# Mutating a minibinder against a DUF5615 domain-containing protein

The target is a DUF5615 domain-containing protein.

Target sequence: MKRRGVEAFSARDIGKLGLTDEEQIKVATKKQAIIFTHDVDFLRIAIHKQHPGIIYVHQQKLTIGECIRRLKAIAETKSLEEMRNRIIFL

Starting binder sequence: QLPRYRARISLRLRRKGSTGEPRRRDILLLLPRGMSRREARELAARFQRRLIAEFSEDYEVESSLDVERIQ

This is the structural model for those sequences.
């Protein structure tokens, strides 16, 4: 099976996707930035890697306005330390 | 093959009426594949403007946007 949502994959590309996602987690960690994503593959990597926080939303579940309101609420209720290694499902 | 961009939206937030230090909140977005840099920046800028507008009800907001190619 090679389908993985928007980023369709062959068996050869799976390794490259994993490396690319790890690089984004490294950047996010360096910048102390939470990761906002529709990509479920980030969740799989996050099980095995420390990260600054991931907010996941299934594609098309929420409008951009709804996402923005929820992002504000999270920023108001959780510190950067409380977000570390946390995954929030919107 | 197809270009892809990462956007980082930085926010510095001080609650209105407060004298304390601003809080920092940075958000990283992975933008859809196949957008040009111009399109990716415009989408990220729209997201940034919506964030600024939403926070500005209660906060004084400073924000920046950084868009980099990752593919």
């Amino acid at each position: 099976m090679k389908r993985r949502g928007v980023e369709a994959f062959s068996a050869r590309d799976i390794g490259k996707l994993g490396l690319t996602d790890e690089e984004q987690i490294k950047v996010a960690t360096k910048k102390q930035a939470i990761i906002f994503t529709h990509d479920v593959d980030f969740l799989r990597i996050a099980i095995h890697k420390q990260h600054p926080g991931i907010i996941y939303v299934h594609q098309q579940k929420l409008t951009i306005g709804e996402c923005i309101r929820r992002l504000k609420a999270i920023a108001e209720t959780k510190s950067l330390e409380e977000m570390r290694n946390r995954i929030i499902f919107l | 093959q197809l270009p892809r961009y990462r956007a980082r939206i930085s926010l510095r937030l001080r609650r209105k009426g407060s004298t304390g230090e601003p809080r920092r909140r940075d958000i990283l977005l992975l933008l859809p594949r196949g957008m040009s840099r111009r399109e990716a920046r415009e989408l990220a800028a729209r997201f940034q403007r919506r964030l600024i507008a939403e926070f500005s009800e209660d906060y004084e907001v400073e924000s920046s946007l950084d868009v980099e190619r990752i593919q």

All structures here are predicted, and every outcome reflects a computed interface score that no experiment has confirmed.

## L31Y

L31, in the binder's second strand, makes no lasting contact with the target. Replacing it with tyrosine is computed to be favorable, and this variant becomes the baseline. Y31 has no persistent partner on the target either, so the contacts do not explain the gain.

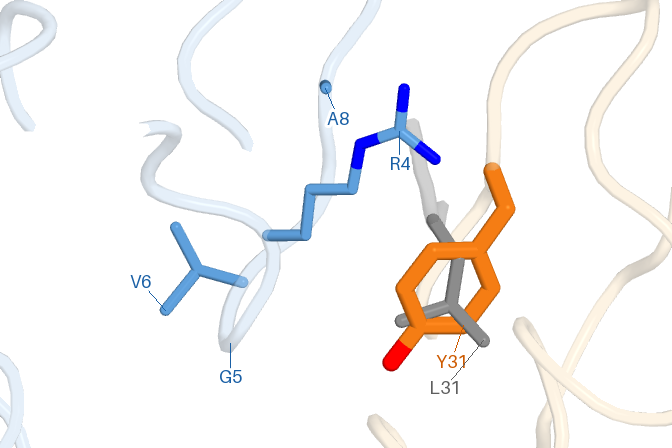
L31Y near target R4, G5, V6 and A8, with the old side chain in gray, the new one in orange and target residues in blue. Only one of the repeated predictions is pictured each time, with dashes for its possible hydrogen bonds; only those that persist from model to model count as bonds in the text.

## R23L

Binder R23, on the same strand, only grazes target A75 and E76. The leucine variant is far inferior by the score and is set aside. L23 keeps no regular contact with the target. Arginine may supply a useful positive charge near E76, although such light contact hardly accounts for so large a loss.

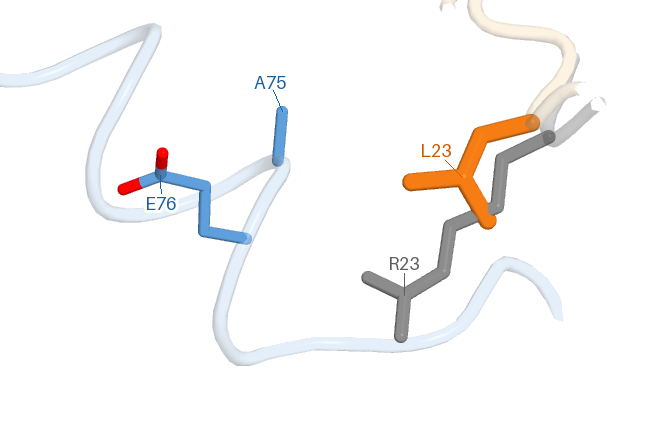
R23L beside target A75 and E76.

## D26L

Binder D26 rests against target A33, and its backbone hydrogen-bonds to that of target I34, pairing the binder's second strand with a target strand. With leucine here the score is essentially unchanged, so the baseline stays.

The binder nevertheless shifts. L26 lies against target Q24 and I35, and its backbone pairs with both I34 and F36. Binder R6 leaves target Q24 and V27 for a salt bridge with D21 and a hydrogen bond to the L19 backbone. These gains and losses may roughly cancel.

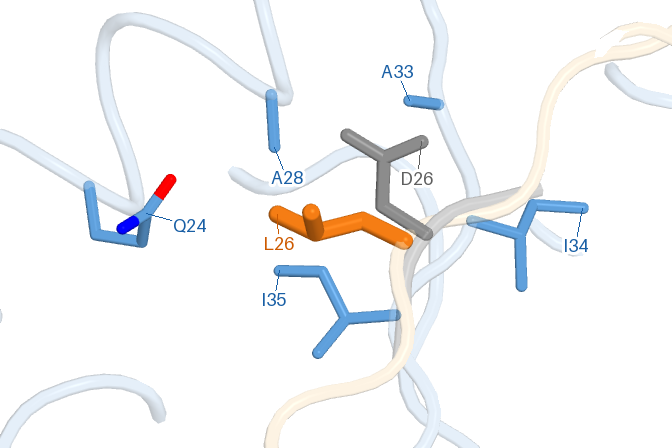
D26L with target Q24, A28, A33, I34 and I35, the old binder overlaid on the new pose.

## E57R

E57, in the binder's helix, is in marginal contact with target K72. Reversing its charge is computed to be unfavorable. R57 remains just as peripheral, while binder E54 trades a backbone hydrogen bond with K72 for a salt bridge. Placing a positive side chain near the lysine is the likely cost, and E57 is retained.

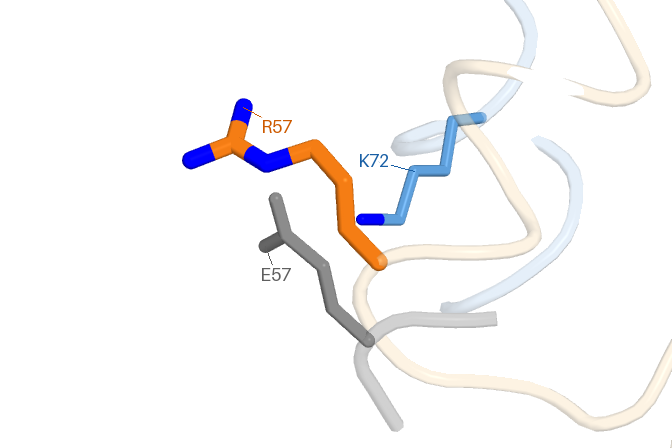
E57R next to target K72.

## I70S

Binder I70 sits in the terminal loop and leans on target Q24. By the score, serine is inferior, so isoleucine stays. S70 does form a hydrogen bond with Q24, but an exposed hydrogen bond competes with water and may be worth less than the surface the larger side chain covered.

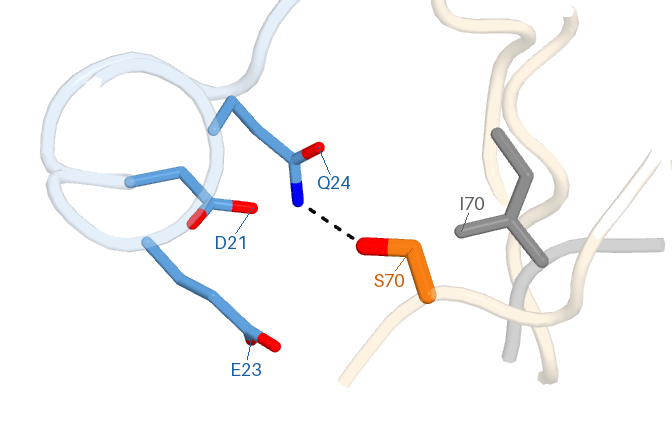
I70S near target D21, E23 and Q24.

## D26R

The baseline still has D26, touching target A33 and paired with the I34 backbone. Arginine in its place is computed to be strongly unfavorable and is dropped.

R26 preserves both contacts, lies along target K31 and hydrogen-bonds to its backbone. Meanwhile, binder R8 and R24 lose contacts with K31, and binder R6 loses target V27. Since both aspartate and leucine are tolerated, the trouble is probably a long, positive side chain crowding an already basic neighborhood.

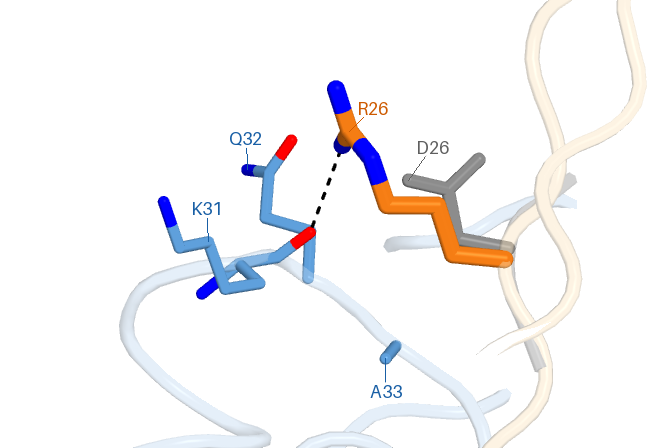
D26R with target K31, Q32 and A33.

## D26L/R46D

This variant combines leucine at binder position 26, where aspartate meets target A33 and I34, with aspartate at helix position 46, where arginine has no lasting target contact. The pair is superior by the score, and both mutations enter the baseline.

The pose shifts again. L26 contacts target Q24 and I35 and pairs with I34 and F36, binder R24 joins the backbone pairing at I34, and binder R6 forms a salt bridge with target D21. D46 makes no consistent contact. Because D26L alone is neutral, R46D appears to matter in this combination, perhaps by trimming the binder's abundant positive charge, but it is not tested alone.

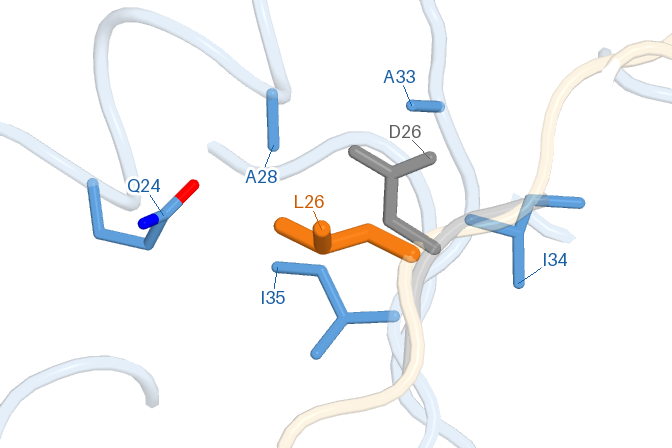
D26L with target Q24, A28, A33, I34 and I35, the old binder superposed on the new pose.

## R50F

In the current pose, R50 of the binder's helix lies against target I64. Phenylalanine is computed to be unfavorable here and is not kept. F50 touches the same isoleucine and finds no further partner. Arginine may suit the position because its flexible stem can cover I64 while its charged tip stays in water.

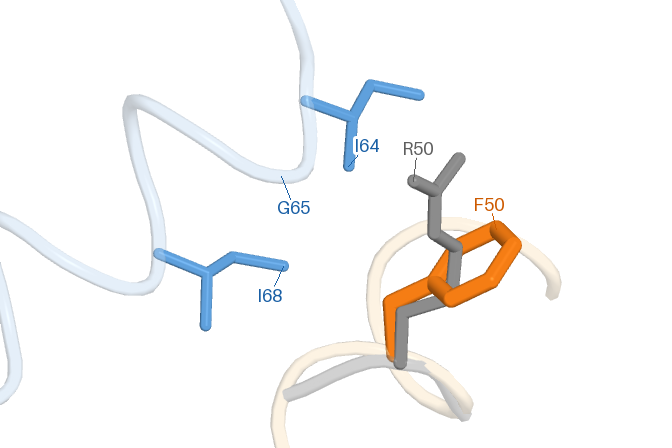
R50F beside target I64, G65 and I68.

## L51E

Binder L51, also in the helix, makes a hydrophobic contact with target I68. The score ranks the glutamate variant as far inferior, leaving the baseline intact. E51 still reaches I68, but binder E54 loses its salt bridge with target K72, and binder F55 loses target L71. Pressing a carboxylate against a nonpolar surface probably strips away its water with little in return and unsettles the neighboring contacts.

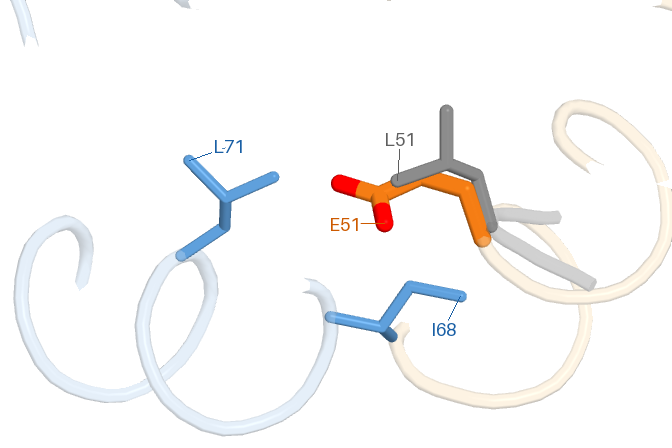
L51E facing target I68 and L71.

## F47M

One helical turn away, binder F47 covers target I64 and I68. Mutation to methionine is computed to be highly unfavorable, so F47 remains. M47 touches the same residues, which leaves the loss without an obvious cause among the contacts. A broad, rigid ring may fill this space better than a slender, flexible chain.

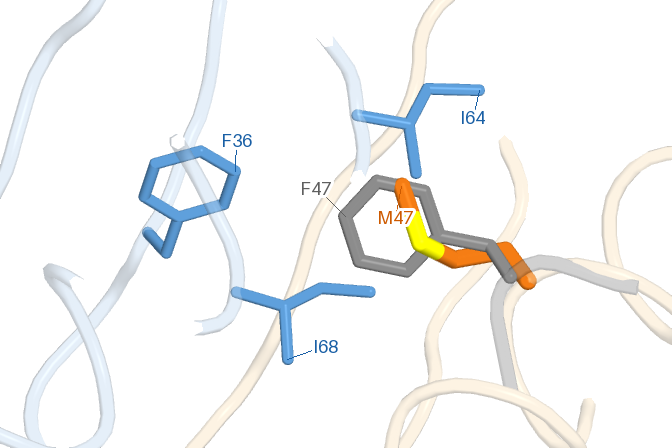
F47M with target F36, I64 and I68.

## L28F

L28 lies in the binder's pairing strand. Its side chain meets target I35 and F42, and its backbone hydrogen-bonds to target F36 and T37. Phenylalanine proves far inferior by the score and is discarded.

F28 keeps I35 and the F36 pairing, but it touches target A28 in place of F42 and loses the bond to T37. Binder L26 also slips off I35, and binder L29 off target H38. The ring seems too bulky to sit where leucine does without disturbing the strand.

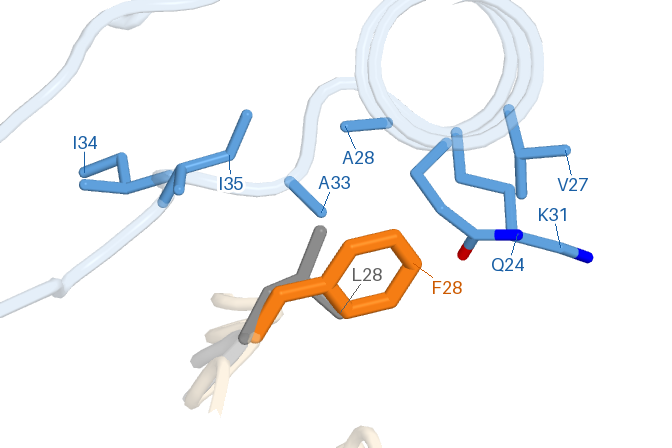
L28F among target Q24, A28, A33 and I35, the old binder overlaid on the new pose.

## L28I

Isoleucine is an isomer of binder L28, the residue that spans target I35 and F42. This swap, too, is computed to be strongly unfavorable, and leucine stays. I28 retains the backbone hydrogen bonds and the F42 contact but no longer reaches I35. Isoleucine branches closer to the backbone, so the result suggests that shape matters here even when size and hydrophobicity match.

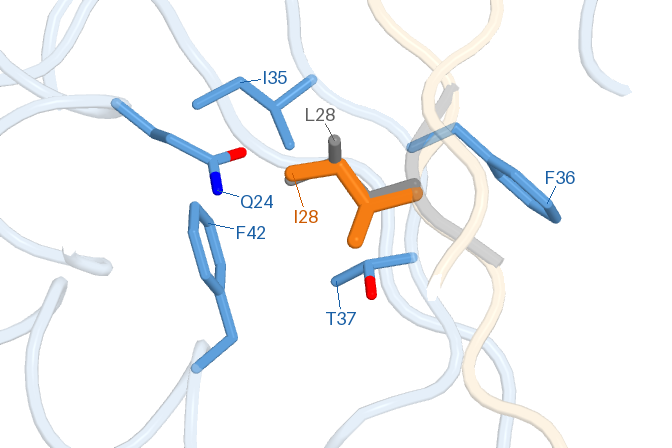
L28I with target Q24, I35, F36, T37 and F42.

## R69T

Binder R69, in the third strand, has no stable contact with the target in the baseline. Threonine is computed to be about neutral and is not carried forward. T69 also stays clear of the target, consistent with a side chain that contributes little to the interface.

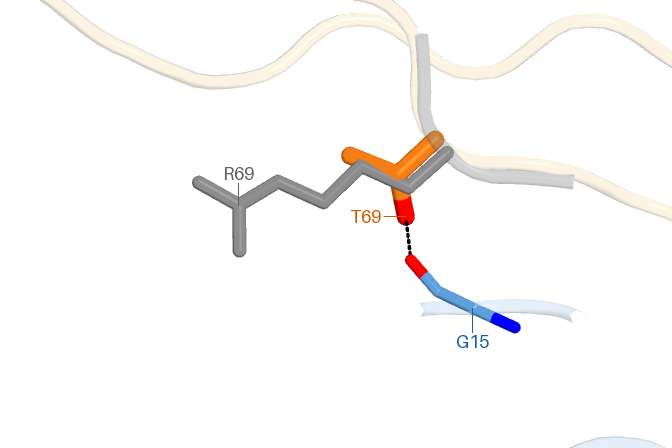
R69T near target G15.

## L28Q/L65F

Two binder leucines change together: L28, which contacts target I35 and F42, and third-strand L65, which has no regular target partner. The variant is inferior by the score, and neither mutation is kept.

Q28 hydrogen-bonds to target T37 and holds on to F42 and the F36 pairing, but gives up I35. F65 makes no lasting contact, while binder R6 gains a salt bridge with target D39. The blame cannot be divided, though none of the replacements at position 28 touches both I35 and F42 as leucine does.

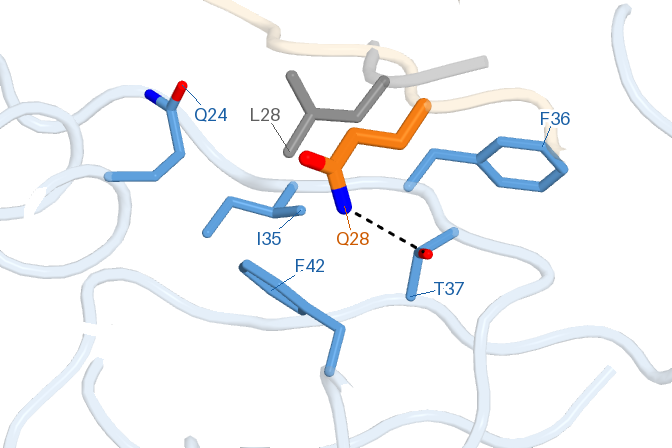
L28Q with target Q24, I35, F36, T37 and F42.

## R24Q/R25W

Both arginines belong to the binder's pairing strand. R24 lies against target K31 and A33 and pairs with the I34 backbone, while R25 contacts target I34 and A75. The double mutation leaves the score about level, and the baseline keeps both arginines.

The new glutamine maintains the pairing and hydrogen-bonds to the target K31 backbone. W25 spreads across target I34, I55, L71, I74 and A75. Further along, however, binder L26 loses target I35 and binder L28 loses its bond to T37. The added hydrophobic coverage may be offset by a poorer fit along the strand.

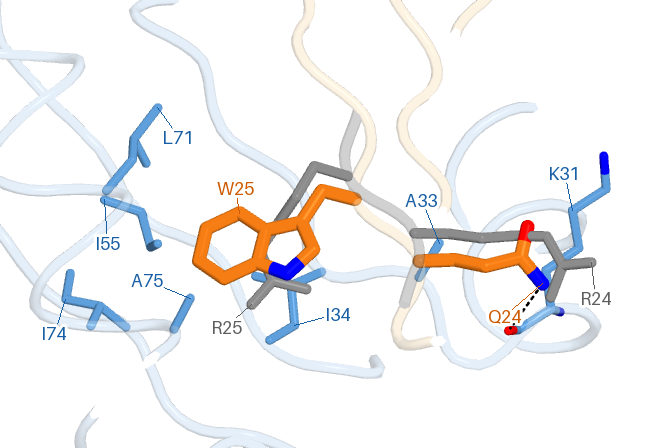
R24Q/R25W with target K31, A33, I34, I55, L71, I74 and A75.

## I27Y/R50L

Binder I27, in the pairing strand, touches target F36, and binder R50, in the helix, touches target I64. Changing them to tyrosine and leucine is computed to be very unfavorable, and the pair is dropped.

Both keep their partners, with Y27 adding target L71 and L50 adding target I68. Yet the backbone bonds from binder R24 to target I34 and from binder L28 to target T37 disappear, as does the contact of binder L26 with target I35. The larger tyrosine may pry the strands apart, or losing R50 may hurt, as it seems to in R50F. Neither mutation is isolated.

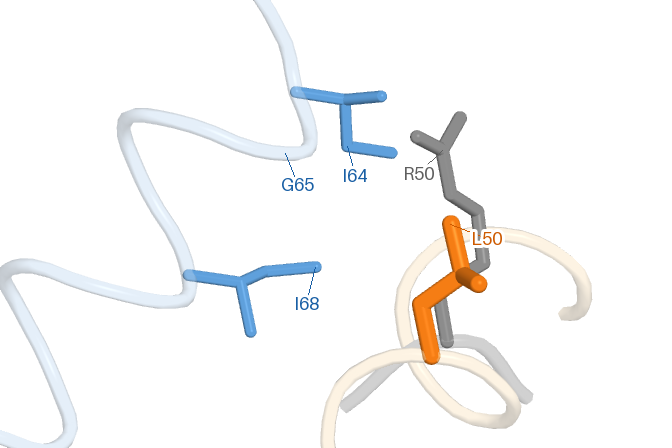
R50L beside target I64, G65 and I68.

## L30K

Binder L30, toward the end of the pairing strand, rests against target D39 and makes a backbone hydrogen bond to target H38. Lysine is superior by the score and joins the baseline.

K30 preserves both contacts and adds salt bridges with target D39 and D41. Binder R69 and Q71 also come to touch target L17. The likely explanation is charge complementarity: lysine's stem can replace leucine's nonpolar contact, while its amino group engages the aspartates.

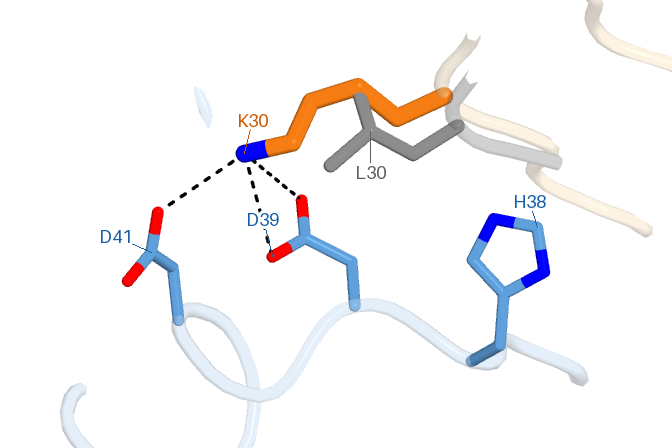
L30K with target H38, D39 and D41.

## The resulting design

The best design carries D26L/L30K/L31Y/R46D. It is far superior to the start by the score, and its interface is predicted with confidence.

Final binder sequence: QLPRYRARISLRLRRKGSTGEPRRRLILLKYPRGMSRREARELAADFQRRLIAEFSEDYEVESSLDVERIQ

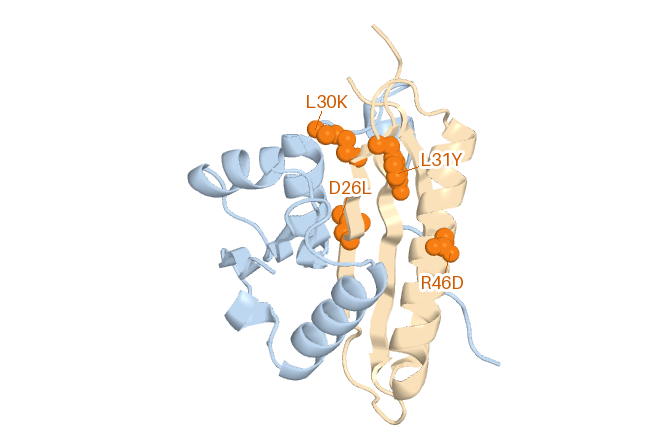
The whole final complex, with the target in pale blue, the binder in pale orange and the side chains that differ from the start as orange spheres.

## What this target wants from a binder

The predictions favor a binder strand, here positions 24 to 30, whose backbone hydrogen-bonds along target I34, F36, T37 and H38. Leucine is preferred at binder position 28, where it reaches both I35 and F42 of the target. Leucine at 26 accompanies longer strand pairing, although it is computed to help only together with R46D. Y31 is also favored, for reasons the contacts do not reveal.

A binder helix covers the hydrophobic patch around target F36, I64, I68 and L71. The models prefer an aromatic ring at position 47, nonpolar leucine at 51 and arginine over phenylalanine at 50. F55 extends the coverage to L71.

Around these contacts, the predictions favor complementary charges: binder K30 at target D39 and D41, binder R23 near target E76, and an acidic residue at binder position 57 near target K72. Binder R6 and E54 add modelled salt bridges with target D21 and K72, respectively.

The changes to avoid, by these predictions, are positive charge at binder positions 26 and 57, a carboxylate at 51, smaller side chains at 47 and 70, and a different shape at 28. Extra hydrophobic contact brings no computed gain in the variants that also lose backbone hydrogen bonds along the paired strand.